Scientist: The target is a DUF4351 domain-containing protein from unclassified Comamonadaceae: MTLAERSDTWAQQHQQKGEEKGGGLLLRRLLVRRFGALPSEIVAQITAATWVQLERWAERVLDAASLEEVFRP

The starting antibody Fv, numbered sequentially along its heavy (HC) and light (LC) chains, is: VH: QVQLQQPGAELVKPGASVKLSCKASGYTFTDSDIHWVKQRPGRGLEWIGRIDSDLGTAAYNEKFKSKATLQVDKPSSTAYMQLSSLTSEDSAVYYCARHDFDTNDAFDYWGQGTTLTVSS VL: QAVVTQESALTTSPGETVTLTCRSSTGAIGRFESANWVQEKPDHLFTGLIGGTSNRVPGVPARFSGSLIGDKAALTITGGQTEDEAIYFCALNKNPQPVFGGGTKLTVL

A model of the two together, with the target as the first chain:
């Protein structure tokens, strides 16, 4: 792996982490608007989440009756 | 340093309206919510409502929906609560508090409260 | 409407560990509920201690910790000090509204 190839891989990984961090912050704000103050355990789960998980939960926020329903398996 | 500044006292007559202020400083006003809380002696704390300091959208305790109206003025970093049709039951200390939902999710900083007296 | 219940008064001594509890009338407090803890000192001096059940506000002494114990939220003061004499309120998130308890007056003798 050349220095250029390592640099490109590094940039792609940091873009993905940036997008997941941004998605997590948006999801937290949506959840606070619907459900109020969040427990720290749920915030930690969002912070550690992948984009696939964030997208799944974000789709549920609009229709879920509870925080538990958002985070169901 | 974070501060929420409130007037110390307001004296009003029954039937009138009053607008209580909460001036924020020491942080980015639009990054948090402002909550309003009522305290009467021996009755603990009652949550009135909250307002999003960025969007200006509010949510209310059903008990206070016809009594309180929340507003923000972003240029002055000030939140307001208007109380209408005042009665002696509205005599209380009213606090504003910051909800820092982006970090610790706490009501971390509080104003010193405004003592509202409704007296004929 | 939920009622949030706290001990009305507790007494402790300097250096002792004391635990304040916060219970909801509508059921157990689990991983999907959030508790806040706030300290009131004389002349209406309110300071936030804990959010999200367990997150200490920056600048709050490490002797303060928040947790769930059984079906209640708890504030534990490990090695209490005389300046900890105050009234402590919990607020439980009852989705989406916070509901405050009646407060616990902590006396430190």
């Amino acid at each position: 792996m050349t220095l250029a190839e390592r640099s490109d891989t590094w940039a792609q990984q940091h873009q993905q982490k940036g997008e997941e961090k941004g998605g997590g912050l948006l999801l937290r704000r949506l959840l606070v608007r619907r459900f109020g103050a969040l427990p720290s355990e749920i915030v930690a789960q969002i912070t550690a989440a992948t984009w696939v998980q964030l997208e799944r939960w974000a789709e549920r926020v609009l229709d879920a009756a509870s925080l538990e329903e958002v985070f169901r398996p | 340093q974070v501060q929420l500044q409130q007037p110390g006292a307001e004296l009003v007559k029954p039937g009138a309206s009053v607008k209580l202020s909460c001036k924020a400083s020491g942080y980015t006003f639009t990054d948090s919510d402002i909550h309003w809380v009522k305290q009467r002696p021996g009755r603990g704390l009652e949550w009135i409502g909250r307002i999003d300091s960025d969007l200006g959208t509010a949510a209310y305790n059903e008990k206070f929906k016809s009594k309180a109206t929340l507003q923000v003025d972003k240029p002055s970093s000030t939140a307001y609560m208007q109380l209408s049709s005042l009665t002696s039951e509205d005599s209380a200390v009213y606090y504003c508090a910051r909800h820092d939902f982006d970090t610790n999710d706490a009501f971390d900083y509080w104003g010193q409260g405004t003592t509202l007296t409704v007296s004929s | 409407q939920a009622v949030v219940t706290q001990e009305s008064a507790l007494t402790t001594s300097p250096g002792e560990t004391v635990t304040l509890t916060c219970r909801s009338s509508t059921g157990a407090i689990g991983r999907f509920e959030s508790a806040n803890w706030v300290q009131e000192k004389p002349d209406h001096l309110f300071t936030g201690l804990i959010g999200g059940t367990s997150n200490r506000v920056p600048g709050v002494p490490a002797r303060f910790s928040g947790s769930l114990i059984g079906d209640k939220a708890a504030l534990t003061i490990t090695g209490g000090q005389t300046e900890d004499e105050a009234i402590y309120f919990c607020a439980l998130n009852k989705n989406p509204q916070p509901v405050f308890g009646g407060g616990t007056k902590l006396t430190v003798l």

Colleague: Every structure and binding outcome here is a computer prediction rather than a measurement.

Scientist: What does HC R50G+D54Q+H99I with LC R31K do?

Colleague: Predicted affinity falls sharply. In the starting design, our reference, HC Arg50 and His99 rest against target Arg33 and Ala37, while HC Asp54 grazes target Arg29. LC Arg31 forms a salt bridge with target Glu41 and a hydrogen bond with Gln45. The mutant has no reliable pose, and the loss can't be assigned to one substitution.

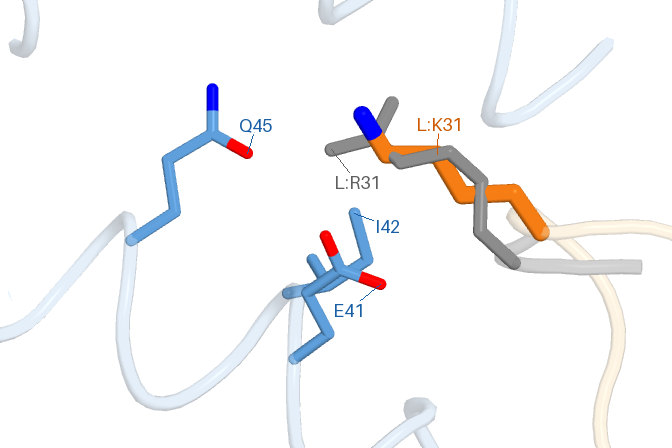
LC R31K is shown near target Glu41, Ile42 and Gln45, with the old side chain gray, the new one orange and target residues blue. In every panel, a dashed line is a polar contact in that particular model; the text goes by what most predictions agree on, which may be fewer bonds.

Scientist: And HC R50L, in CDR-H2?

Colleague: It is expected to hurt. Leucine removes a positive charge beside target Arg33, which sounds attractive, but the model can no longer place the antibody with confidence. Arginine's reach or polar tip may matter more than the repulsion.

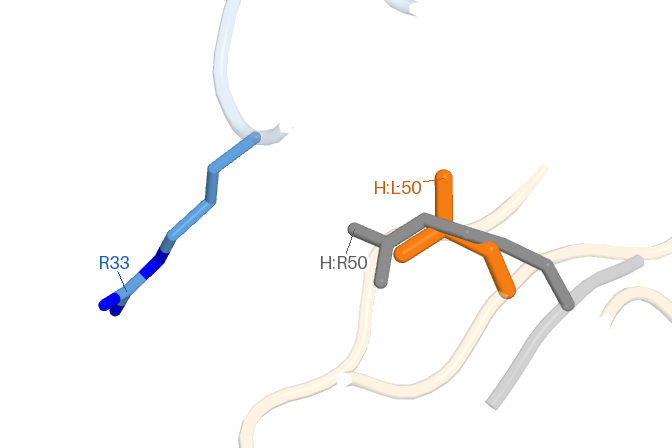
HC R50L is shown beside target Arg33.

Scientist: How about HC F101V+D105Y with LC S34I+P96W?

Colleague: Predicted affinity drops. In the reference, HC Phe101 contacts target Arg28 and Val32, LC Pro96 meets target Phe35, and HC Asp105 and LC Ser34 both hydrogen-bond to the target's Leu38 backbone. Losing those polar groups could contribute, but the new pose is too uncertain to tell.

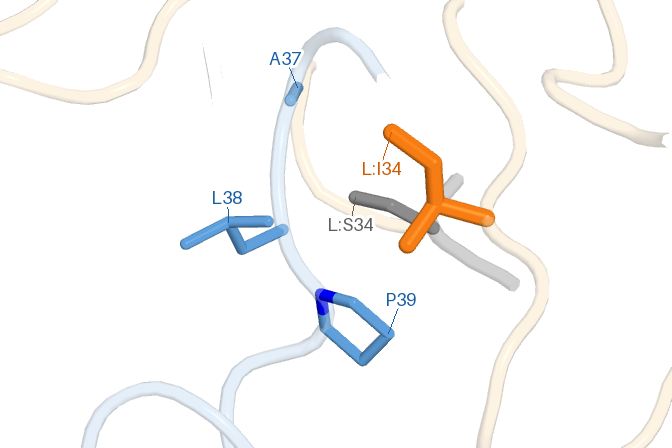
LC S34I is shown with target Ala37, Leu38 and Pro39.

Scientist: What about LC F32Y, in CDR-L1?

Colleague: Predicted affinity holds steady. Either ring lies against target Ile42, Leu67 and Glu68, so the hydroxyl seems merely tolerated. Elsewhere, target Arg33 loses its salt bridge with HC Asp33 and gains a backbone hydrogen bond from HC Arg50.

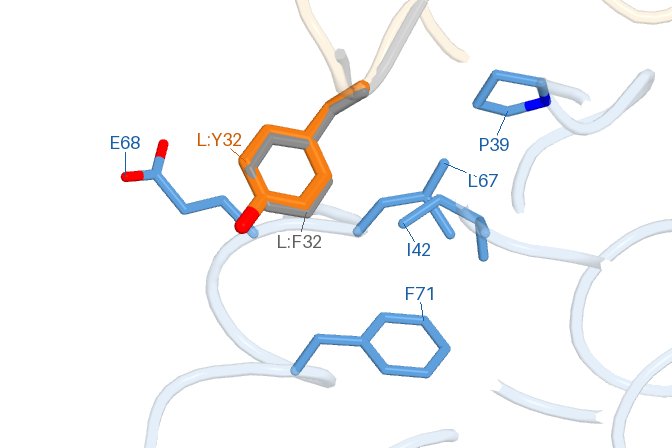
LC F32Y is shown with target Ile42, Leu67, Glu68 and Phe71.

Scientist: How does HC T103Y with LC R31K+G52H+N95K fare?

Colleague: It is expected to hurt badly. HC Thr103 and LC Asn95 only brush the target, whereas LC Arg31 holds target Glu41 and Gln45, and the LC Gly52 backbone hydrogen-bonds to target Ser40. Histidine might crowd that close approach, though no dependable pose shows it.

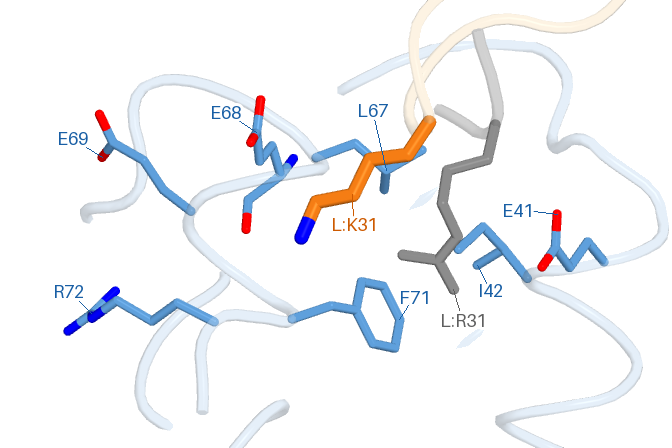
LC R31K, overlaid on the reference pose, is shown near target Glu41, Ile42 and Glu68.

Scientist: And LC S34I alone?

Colleague: Predicted affinity falls steeply, and the pose becomes uncertain. This serine nestles against target Ala37, Leu38 and Pro39, hydrogen-bonding to the Leu38 backbone. Isoleucine is bulkier and has no hydroxyl, so the site probably needs something small and polar.

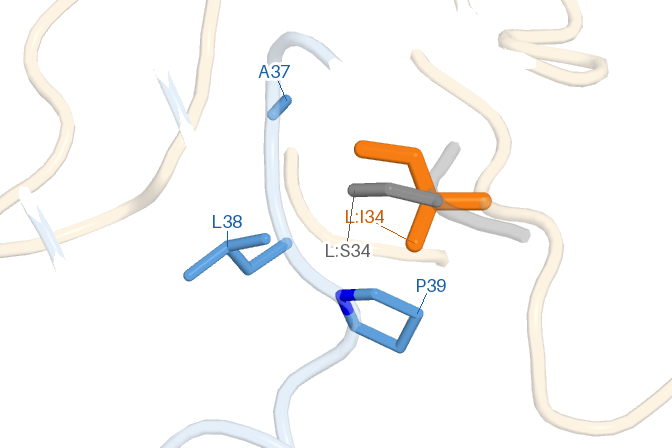
LC S34I is shown against target Ala37, Leu38 and Pro39.

Scientist: What happens with LC S34R+G52N?

Colleague: A large loss of affinity is predicted, with no clear binding arrangement. Both substitutions enlarge small residues lying against the target's Ala37 to Ser40 stretch. Arginine can donate hydrogen bonds, but may be too long to replace serine.

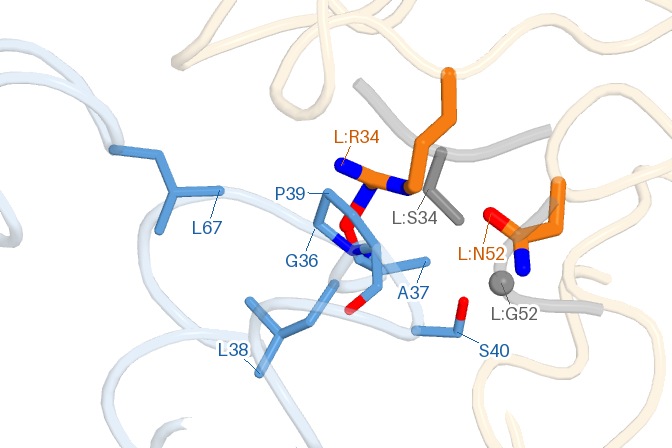
LC S34R+G52N is shown along target Gly36 to Ser40.

Scientist: And HC D102Y with LC G52D?

Colleague: The pair is expected to hurt considerably. The original residues use their backbones to hydrogen-bond to target Arg28 and Ser40, respectively, and the mutant has no trustworthy pose. Glycine may be needed for its close fit, but it is never replaced alone.

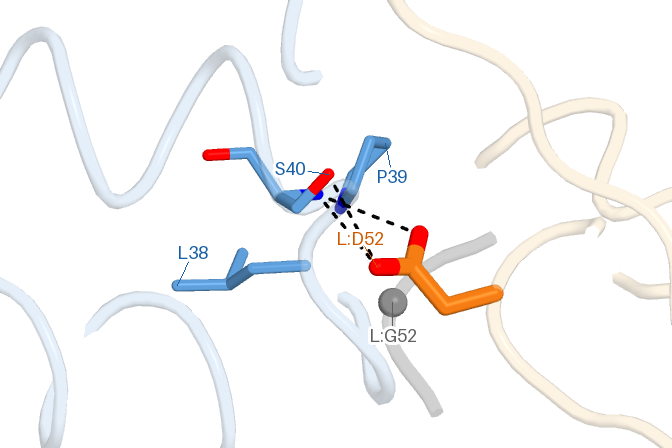
LC G52D is shown with target Leu38, Pro39 and Ser40.

Scientist: What does LC S54V do in CDR-L2?

Colleague: Predicted affinity falls. The serine hydrogen-bonds to target Ser40, which valine's side chain cannot do. That may explain the decline, although the mutant's placement is unresolved.

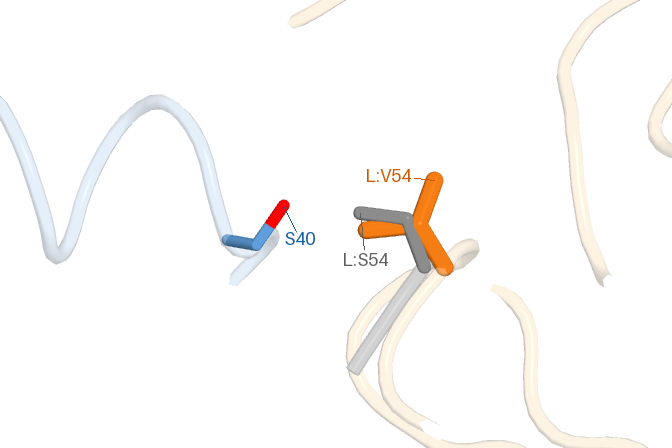
LC S54V is shown beside target Ser40.

Scientist: How about LC F32Y+N93L?

Colleague: Predicted affinity plunges, leaving no convincing pose. F32Y alone is neutral, so suspicion falls on N93L. The asparagine hydrogen-bonds to the backbone of target Phe35 and Ala37, and leucine offers similar bulk without the polar groups.

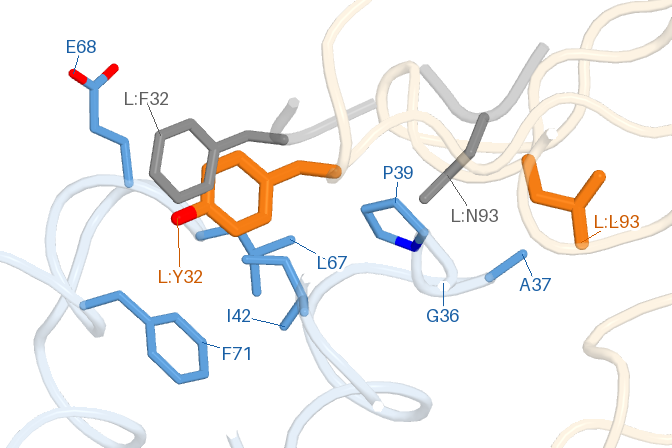
LC F32Y+N93L, overlaid on the reference pose, is shown with target Gly36, Ala37, Ile42 and Leu67.

Scientist: And HC L55I+D105Q with LC F32V+N93S?

Colleague: Predicted affinity is essentially unchanged. HC Ile55 stays peripheral, HC Gln105 makes no lasting contact, and LC Val32 no longer reaches target Ile42. LC Ser93 still sits against target Gly36 and Ala37 without asparagine's hydrogen bonds, so those appear dispensable here. New contacts may compensate, including HC Asn104 bonding to the target's Leu38 backbone.

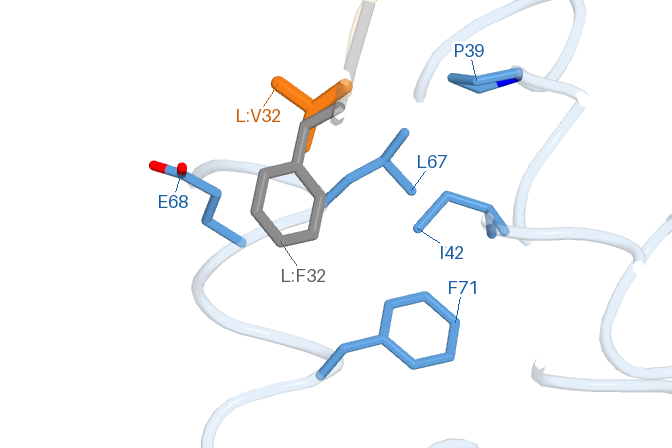
LC F32V is shown with target Ile42, Leu67 and Glu68.

Scientist: What about LC N55D, in CDR-L2?

Colleague: It is expected to help, and becomes the reference. Both residues only skim target Ser40, and HC Arg50 stops resting on target Arg33. The added negative charge might matter, but these contacts don't explain the gain.

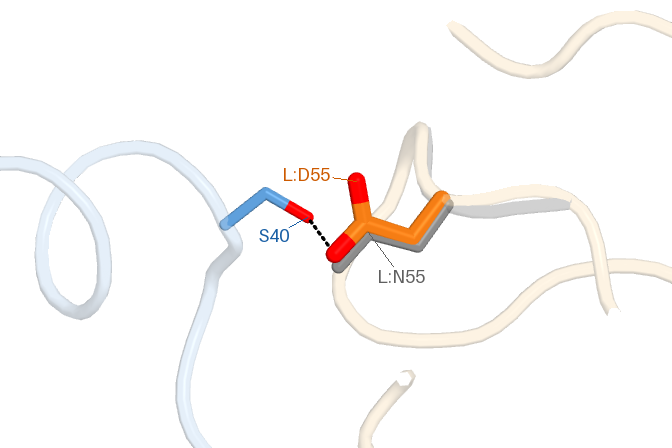
LC N55D is shown near target Ser40.

Scientist: How does HC D33L+T103S do on that background?

Colleague: Predicted affinity rises, so both substitutions carry forward. HC position 33 trades a salt bridge with target Arg33 for nonpolar contact with Val32, while HC Ser103 remains marginal. HC Asp31 now pairs with target Arg29 and LC Phe32 reaches target Phe71, though HC Asp105 loses contacts. The benefit may come from this wider rearrangement.

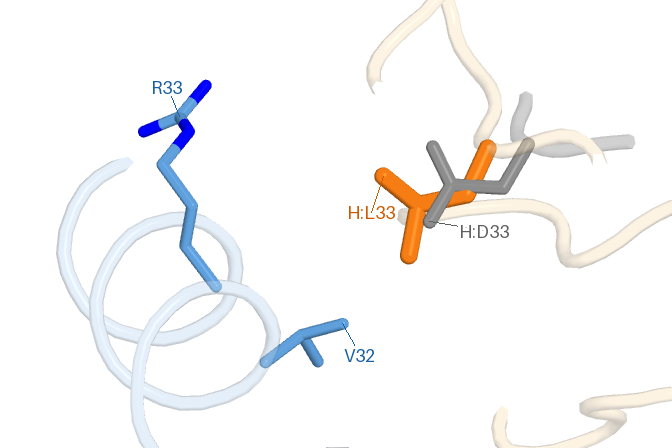
HC D33L is shown with target Val32 and Arg33.

Scientist: And HC F101L with LC P96A?

Colleague: They are expected to help, giving a new reference. HC Leu101 keeps phenylalanine's contacts with target Arg29 and Val32 and adds Arg33, perhaps fitting better among the arginines' hydrocarbon stems. LC Ala96 touches target Phe35 as proline does. Neither substitution can take sole credit.

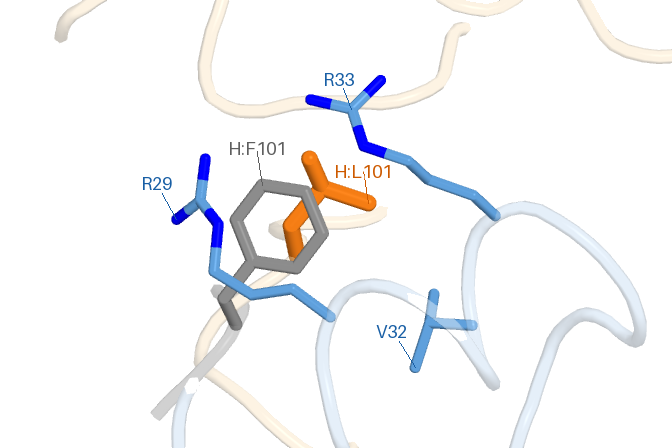
HC F101L is shown with target Arg29, Val32 and Arg33.

Scientist: What about HC D100L with LC E33V+K94H+P98V?

Colleague: Predicted affinity climbs, and this mutant becomes the reference. LC His94 hydrogen-bonds to target Glu68, where lysine has no steady contact. LC position 33 still just grazes target Pro39, and the other two make no stable contact. LC Ser34 shifts its hydrogen bond from the target's Ala37 backbone to Leu38. Histidine is a plausible contributor, but loop shape could also matter.

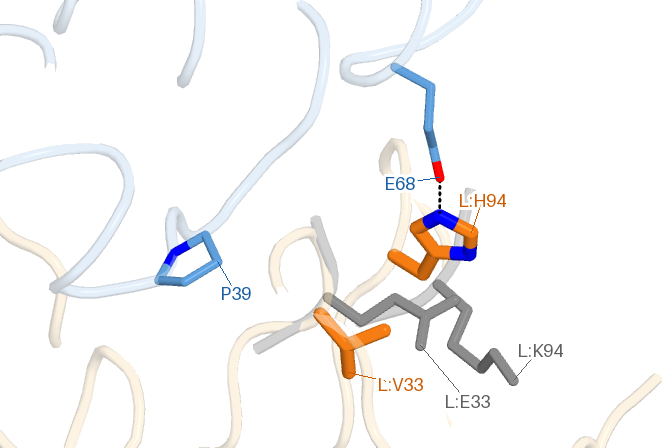
LC E33V+K94H is shown with target Pro39 and Glu68.

Scientist: And HC L33I with LC F32Y?

Colleague: Little change in affinity is predicted, so the reference stays. Isoleucine sits more snugly on target Val32, and tyrosine keeps the same partners as phenylalanine, while HC His99 loses contact with target Gly36. Both substituted positions seem to accept similar side chains.

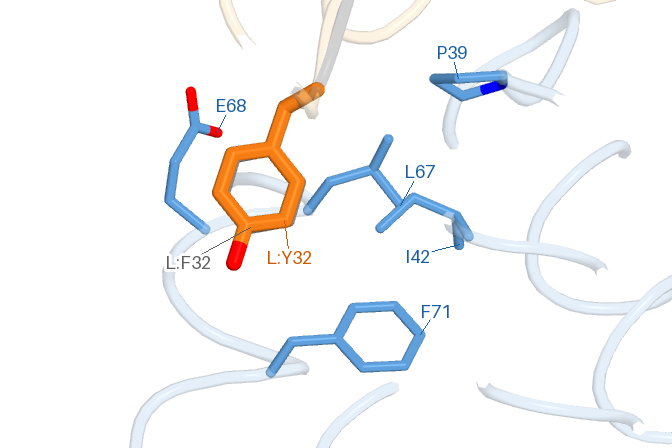
LC F32Y is shown against target Ile42, Leu67, Glu68 and Phe71.

Scientist: Which design comes out best overall?

Colleague: The one combining HC D33L+D100L+F101L+T103S with LC E33V+N55D+K94H+P96A+P98V. Its predicted affinity is far above the starting design's, with a confidently modelled interface: VH: QVQLQQPGAELVKPGASVKLSCKASGYTFTDSLIHWVKQRPGRGLEWIGRIDSDLGTAAYNEKFKSKATLQVDKPSSTAYMQLSSLTSEDSAVYYCARHLLDSNDAFDYWGQGTTLTVSS VL: QAVVTQESALTTSPGETVTLTCRSSTGAIGRFVSANWVQEKPDHLFTGLIGGTSDRVPGVPARFSGSLIGDKAALTITGGQTEDEAIYFCALNHNAQVVFGGGTKLTVL

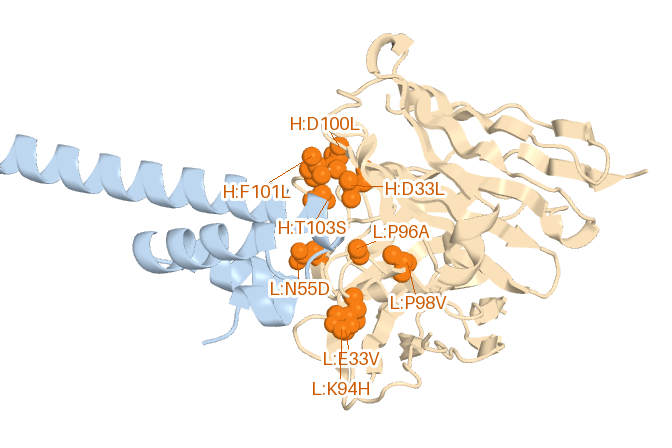
The final complex is shown with the target pale blue, the binder pale orange and the changed side chains as orange spheres.

Scientist: So what does this target want from a binder?

Colleague: The predictions favor acidic and hydrophobic residues together at the target's arginine-rich helix. HC Asp31 and Asp102 pair with target Arg29, HC Asp52 and Asp54 with Arg33, and HC Leu101 lies against both arginines and Val32. HC Arg50 is worth keeping despite its charge, and ends up bonded to the target's Arg33 backbone.

Along target Phe35 to Ser40, they favor compact residues able to hydrogen-bond: serine at LC 34 and 54, glycine at LC 52, aspartate at LC 55, and asparagine or possibly serine at LC 93. Beyond that stretch, either phenylalanine or tyrosine at LC 32 covers target Ile42, Leu67 and Phe71. LC Arg31 pairs with target Glu41, and polar LC His94 and Asn95 meet target Glu68.

They argue against leucine at HC 50 and against bulky or nonpolar replacements at LC 34 and 54, and probably at LC 52 and 93, where the evidence comes only from combined substitutions.